A phenylalanine sits on a helix of the bacterial flagellar protein FlbD, in a stretch rich in leucine and isoleucine, and it is the landmark of the site considered here. FlbD is the target, and the binder is a helical minibinder of 75 residues. All structures and outcomes below are computed, and none has been checked by experiment.

Target sequence: MIQVTRFNGATYFLNAELIQSVEATPDTVITLVNHEKVVVKESVSQILSEFIQYQRLIHNPTLELPYNGEA

Starting binder: SARRRKYKRIFKSMIQAMYQEVLNWKARTARLEAAPDAGSPRSRRAIASLKASIRHIERMIPIFEQDFLDLFIND

The two are predicted to dock like this:
């Protein structure tokens, strides 16, 4: 799941498997596999960072997001 | 696997979009620099912000490409 923010401020989670493509025009537009387009506030680099983090999580399911990695 | 191939395609699409963002921001910076009000505080802040974003993305692209290799080559 990738967290995205619509321009109305609403946050929702997008299933990364539904993403077909991403473009910058200059808004970030995510095209889904059903050809639906979602305009989000996040930059492409933010979306890619979330995609990589999600991919690391499903690759290693014992890995959690650390708030305090020293503990 | 089919899941891994799908994520490779999505990742490549995002990298291509980041290169497109850089081109768009460079073009916008050039337009602001050519404008009559390029020296105004508002225009100078916008130009500096665009240049910082360009530097950030250009620095991040090779980092993301290495992350891609780590996820899909070193599996």

That phenylalanine is the target's Phe51. Its helix runs from around Val44 and Ser45, through Leu48 and Ile52, to the more polar Gln55, Arg56 and His59. The site also includes the segment from Glu17 to Ala24, which ends in a strand. Every mutation is made in the binder and compared with the best design so far, which I call the template.

Trial 1, D75N, is predicted to be neutral. It removes a side-chain negative charge from the binder's last residue, in a loop, while keeping much the same shape. Neither the starting design nor the variant can be placed reliably on FlbD, so there are no trustworthy contacts to compare.

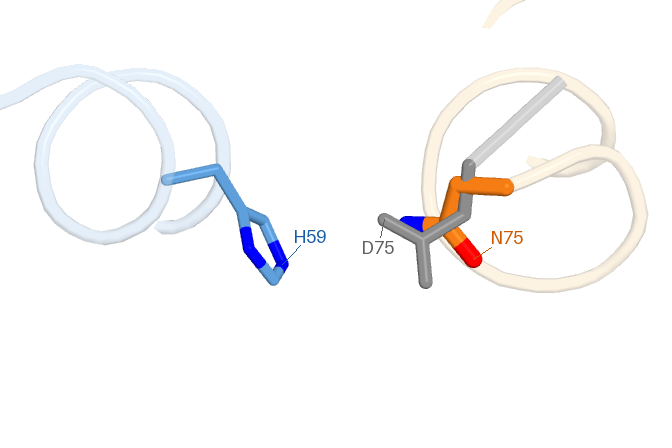
D75N and the target's His59, with the old side chain in gray, the new one in orange and target residues in blue, as in all the close-ups. Dashes in these pictures mark polar contacts in a single prediction; some don't hold up in repeat predictions, and the text doesn't count them.

With E21W in trial 2, predicted affinity is lower. A flexible, acidic side chain in the binder's first helix becomes a large aromatic one. Either the lost carboxylate or the added bulk could be responsible, but the binding geometry is uncertain for both versions and cannot settle the matter. Glu21 stays.

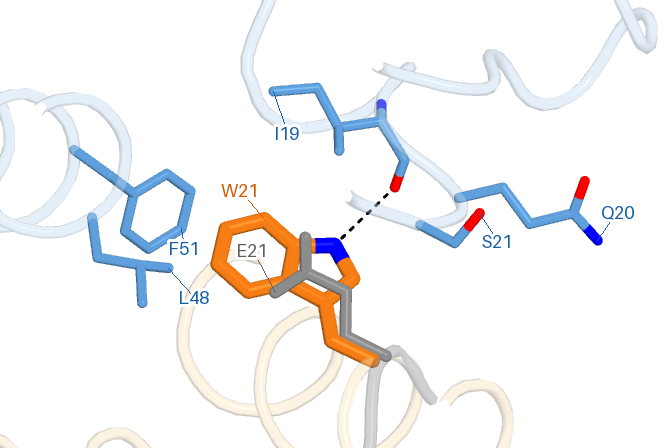
E21W with target residues Ile19, Gln20, Ser21, Leu48 and Phe51, the old binder superimposed on the new pose.

Trial 3 makes R3H, and the modelled interaction is about as strong as before. Histidine is shorter than arginine and mostly uncharged, so this is a real chemical change near the start of the first helix. The binder still finds no well-defined position on the target, and the mutation is not kept.

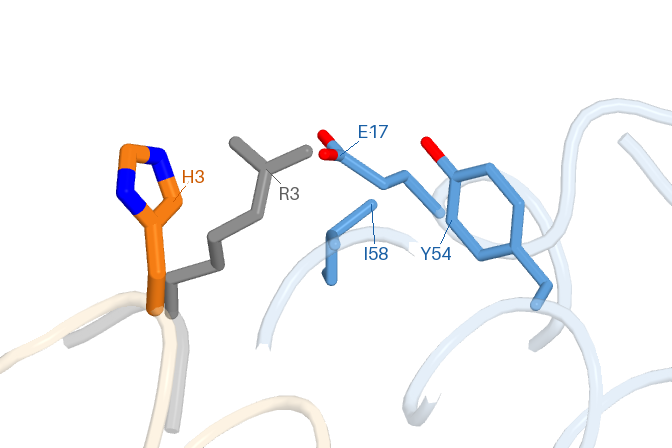
R3H, shown with Glu17, Tyr54 and Ile58 of the target.

Q20D, in trial 4, leaves predicted affinity essentially unchanged. It puts a shorter, negatively charged side chain into the first helix. With no dependable arrangement of the two chains before or after, little can be said about what this position faces, and the template keeps its glutamine.

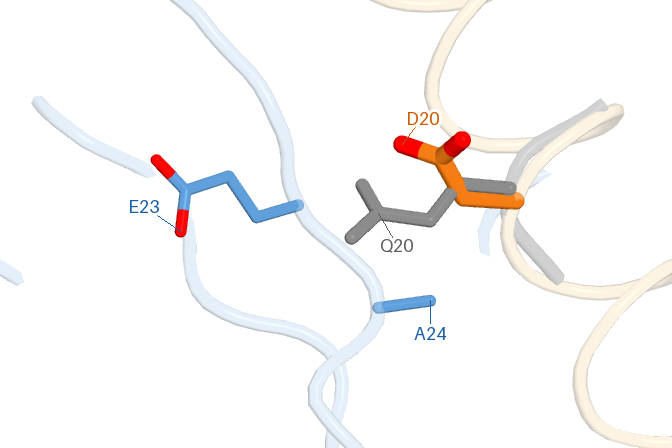
The binder's Q20D alongside target residues Glu23 and Ala24.

In trial 5, I10R is predicted to be deleterious. A branched hydrocarbon in the first helix gives way to a long, positively charged side chain. One reasonable inference is that the position prefers something nonpolar, although neither complex is clear enough to tie that to a contact. The mutation is dropped.

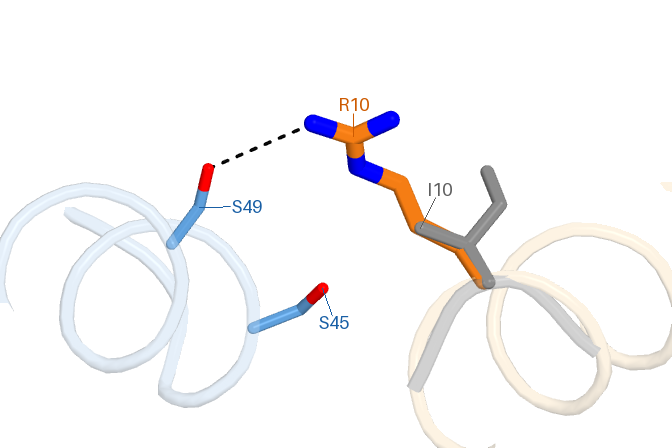
I10R with the target's Ser45 and Ser49, the old binder overlaid on the new pose.

Trial 6 is K6R, which makes no appreciable difference to predicted affinity. The swap preserves the positive charge at this first-helix position and replaces an amine with a broader guanidinium group. How the binder sits on FlbD remains unresolved with either residue, and Lys6 is retained.

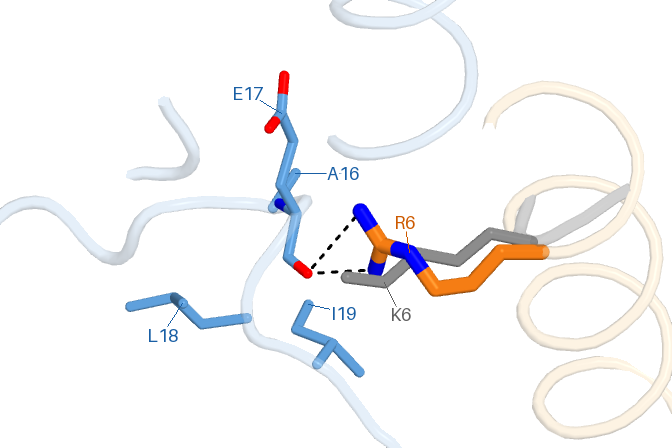
K6R together with target residues Ala16, Glu17, Leu18 and Ile19.

The modelled interaction holds level with S13Q in trial 7. Glutamine reaches further than serine and generally suits a helix better, but neither version yields a convincing complex. The template is still the starting design.

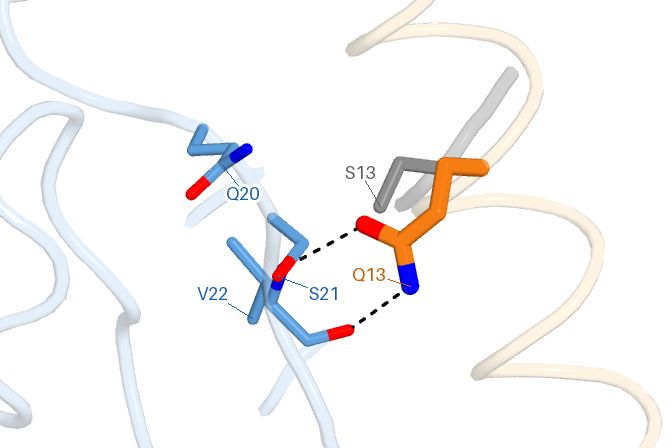
S13Q and the target's Gln20, Ser21 and Val22.

Trial 8, N24F, is also predicted to be neutral. Trading a small amide for an aromatic ring adds considerable nonpolar surface to the first helix. That surface can help only if it meets a complementary patch, and the placement of the binder is too doubtful to show one. The binder keeps Asn24.

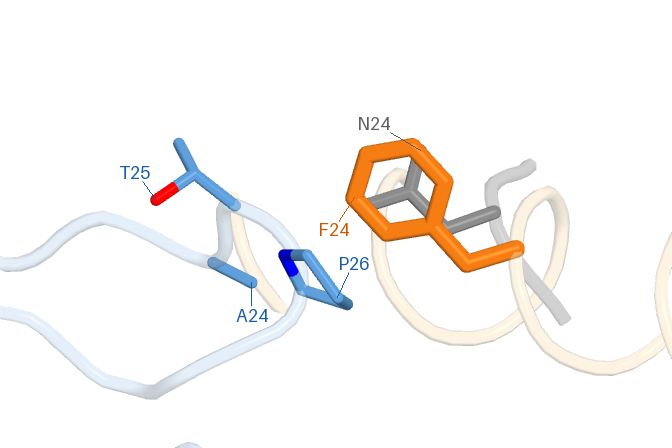
The binder's N24F, drawn with Ala24, Thr25 and Pro26 of the target.

With M18V in trial 9, predicted affinity is higher. The Met18 design has no reliable placement, whereas the variant settles onto FlbD with Val18, in the first helix, resting against the target's Val44 and Ser45. A plausible reading is that a compact side chain fits against the beginning of the target helix where a longer methionine is awkward. Valine is usually the poorer helix former, which also suggests that fit is the reason. M18V is carried forward in the new template.

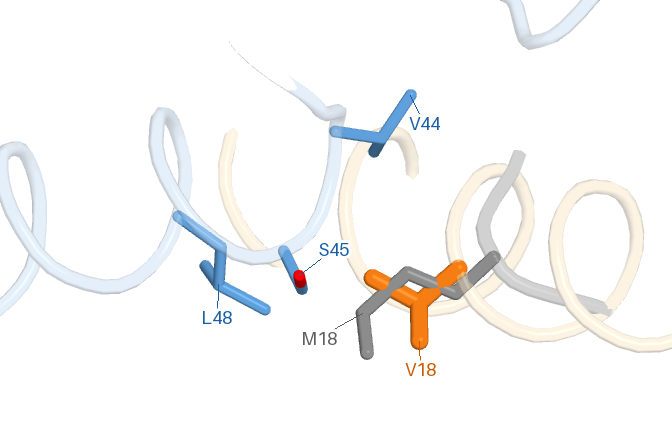
M18V with target residues Val44, Ser45 and Leu48.

Trial 10 introduces A17E, and the modelled interaction gets much weaker. In the template, the methyl group of the binder's Ala17 lies against the target's Val44. With glutamate there, the complex no longer has a well-defined geometry. The likely problem is a larger, charged group forced into a close nonpolar contact, though this one substitution cannot separate size from charge. Ala17 stays.

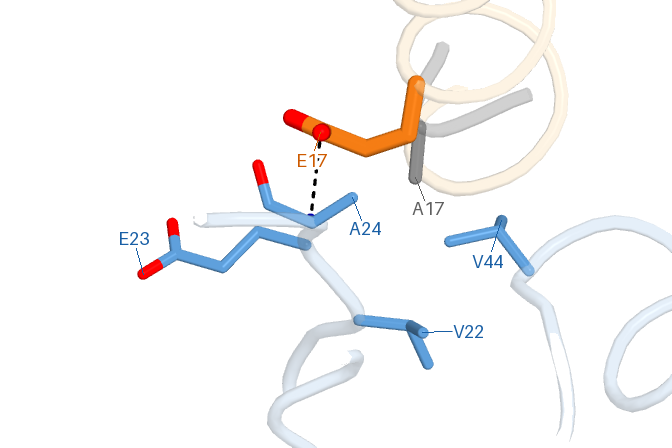
A17E, shown with the target's Val22, Glu23, Ala24 and Val44.

I10M, in trial 11, lowers predicted affinity. The binder's Ile10 nestles against the target's Ile19 and Phe51, linking the two parts of the site, while the methionine variant cannot be positioned with confidence. Methionine is nonpolar too, so hydrophobicity alone seems insufficient. Like the arginine tried earlier, it is long and flexible, and it may fill this space less well than a compact, branched residue. The template is unchanged.

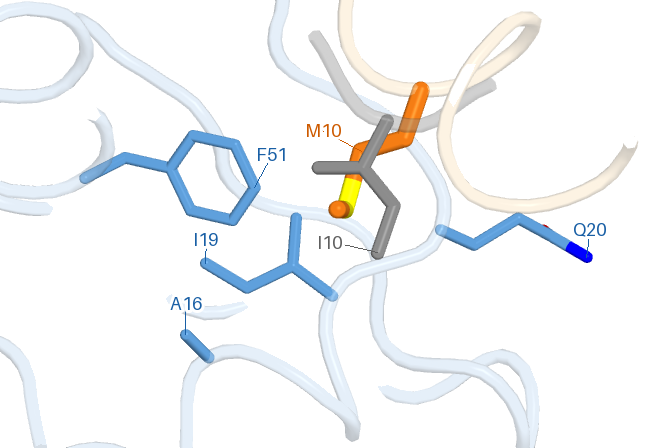
I10M with Ala16, Ile19, Gln20 and Phe51 of the target.

Trial 12, I10L, is predicted to be beneficial. Leu10 meets the same target residues as isoleucine, Ile19 and Phe51. Elsewhere, the binder's Tyr7 loses its hydrogen bond to the target's Glu17, and the binder's Met14 loses contact with the target's Ile47, so the contacts alone do not explain the gain. Leucine branches one carbon further from the backbone, which may fit the patch better and is also more comfortable in a helix. The template becomes M18V+I10L.

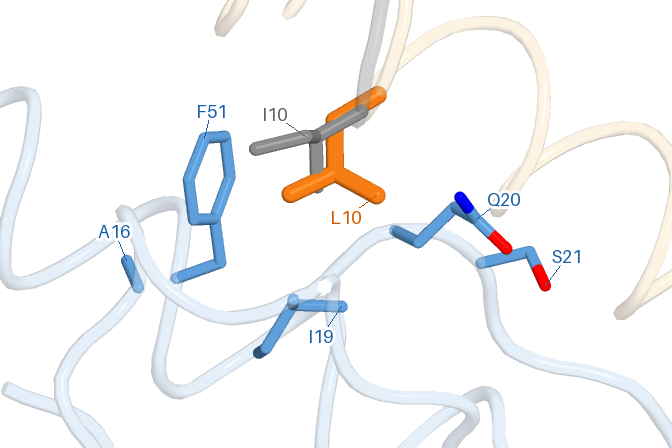
I10L with Ala16, Ile19, Gln20, Ser21 and Phe51 of the target.

The modelled interaction gets weaker with F72Q in trial 13. Phe72, late in the binder's second helix, leans on the target's Gln55, whereas glutamine there makes no consistent contact. The effect reaches the first helix as well: the binder's Tyr7 parts from the target's Ala16, and its Phe11 from the target's Phe51 and Ile52. This suggests that the ring helps hold neighbouring binder side chains in place, in addition to touching FlbD itself. Phe72 is retained.

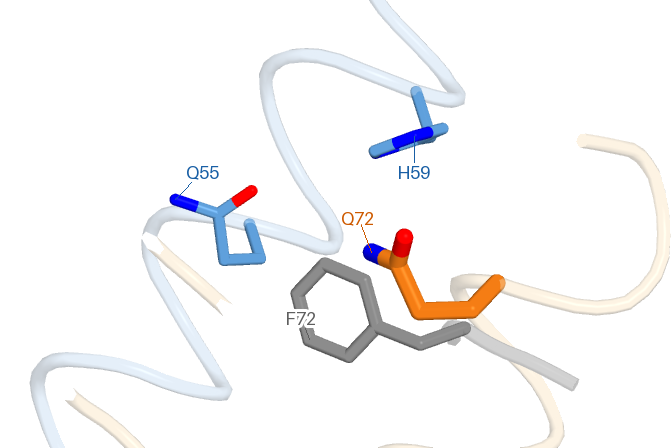
F72Q and target residues Gln55 and His59.

In trial 14, I57D makes predicted affinity much higher. Ile57, in the second helix, simply presses against the target's Ser45, while Asp57 forms a hydrogen bond to it. A carboxylate is a good acceptor for a serine hydroxyl, and a hydrocarbon offers that group no partner. The gain therefore probably comes from matching polar chemistry with polar chemistry, even this close to a hydrophobic patch. The template is now M18V+I10L+I57D.

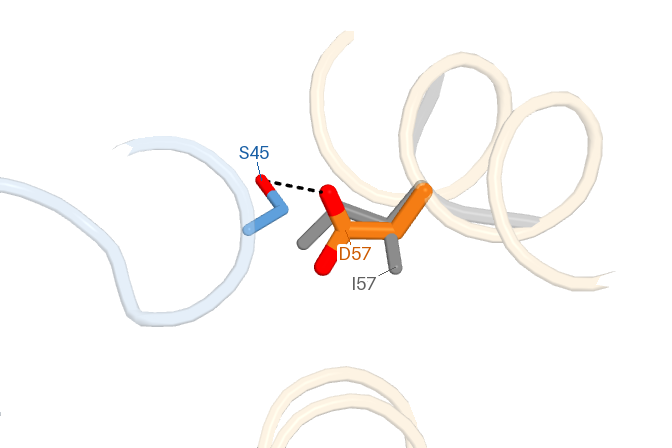
I57D with the target's Ser45.

Trial 15 makes F11V and leaves predicted affinity about where it was. Phe11, in the first helix, spans the target's Leu48, Phe51 and Ile52, of which valine reaches only Phe51. The binder's Tyr7 also loses contact with the target's Ala16, while the binder's Phe64 picks up the target's Ser49. Some repacking may make up for the missing ring, so a residue that looks central is not necessarily irreplaceable. With nothing gained, the template keeps Phe11.

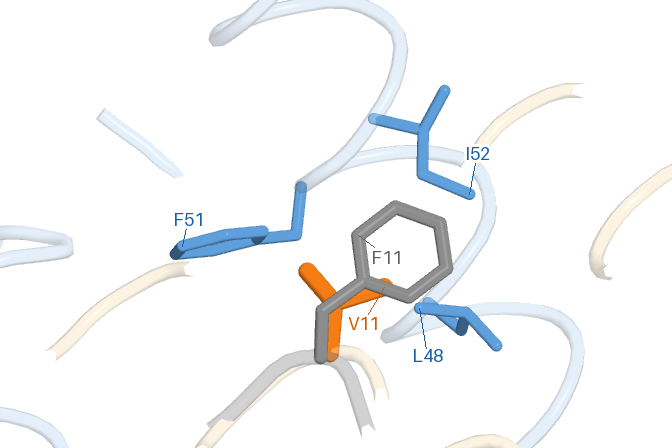
F11V alongside target residues Leu48, Phe51 and Ile52.

With Y7A in trial 16, the modelled interaction gets stronger. Tyr7, in the first helix, lies against the target's Ala16, Glu17, Phe51 and Gln55, whereas alanine only grazes Phe51 and Gln55. Reduced contact does not itself explain an improvement. Perhaps the ring, whose hydrogen bond to Glu17 disappeared with I10L, crowds the interface, or perhaps alanine steadies the helix. Y7A is kept.

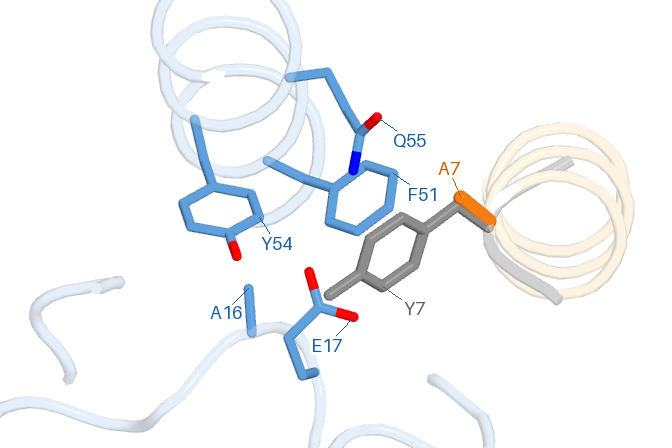
Y7A with the target's Ala16, Glu17, Phe51, Tyr54 and Gln55.

The best design overall is Y7A+I10L+M18V+I57D. Its predicted affinity is much higher than that of the starting design, and its interface is modelled with confidence.

Final binder: SARRRKAKRLFKSMIQAVYQEVLNWKARTARLEAAPDAGSPRSRRAIASLKASIRHDERMIPIFEQDFLDLFIND

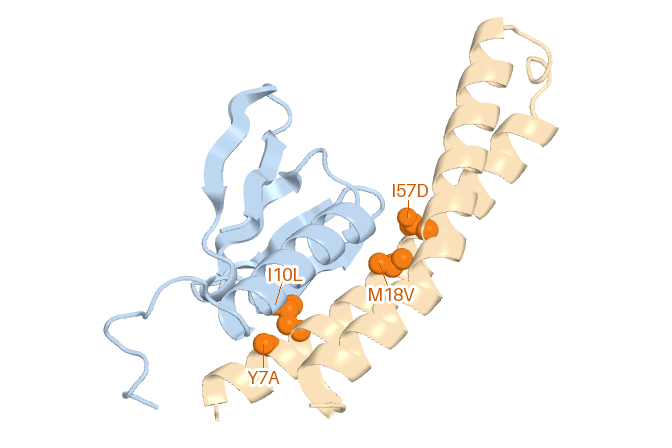
The whole final complex, with FlbD in pale blue, the binder in pale orange and the side chains of Y7A+I10L+M18V+I57D as orange spheres.

For this target, the predictions favor a nonpolar helical face fitted closely around Phe51. The binder's Leu10 covers the target's Ile19, Ser21 and Phe51, and is preferred to isoleucine, which in turn does better than methionine or arginine. The binder's Phe11, Met14 and Phe64 extend this surface over the target's Val22, Leu48 and Ile52, although valine serves about as well at position 11. Small side chains are favored on either side: alanine at binder position 7, and Ala17 and Val18 against the target's Val44.

Around that core, the predictions favor matched polar groups, most clearly an aspartate at binder position 57 to hydrogen bond with the target's Ser45. The binder's Glu21 bonds to the backbone of the target's Val44 and Ser45, a natural role for a carboxylate at the start of a helix and a possible reason why tryptophan does worse there. In the final model, the binder's Arg3 also forms a salt bridge with the target's Glu17, and its Lys6 and Asn24 bond to the target backbone, though these positions were varied only before the binder had a defined placement. At the far end of the target helix, the binder's Asp67 and Asp70 pair with Arg56, its Arg4 bonds to His59, and its Leu71 lies along Gln55, Arg56 and His59, all untested by mutation.

The changes to avoid, going by the predictions, are a long, flexible side chain at binder position 10 or 18, glutamate at 17, a bulky aromatic at 7 or 21, and isoleucine at 57. The ring of Phe72 also looks worth keeping, since it may support the interface even though it is not among the main contacts of the final model.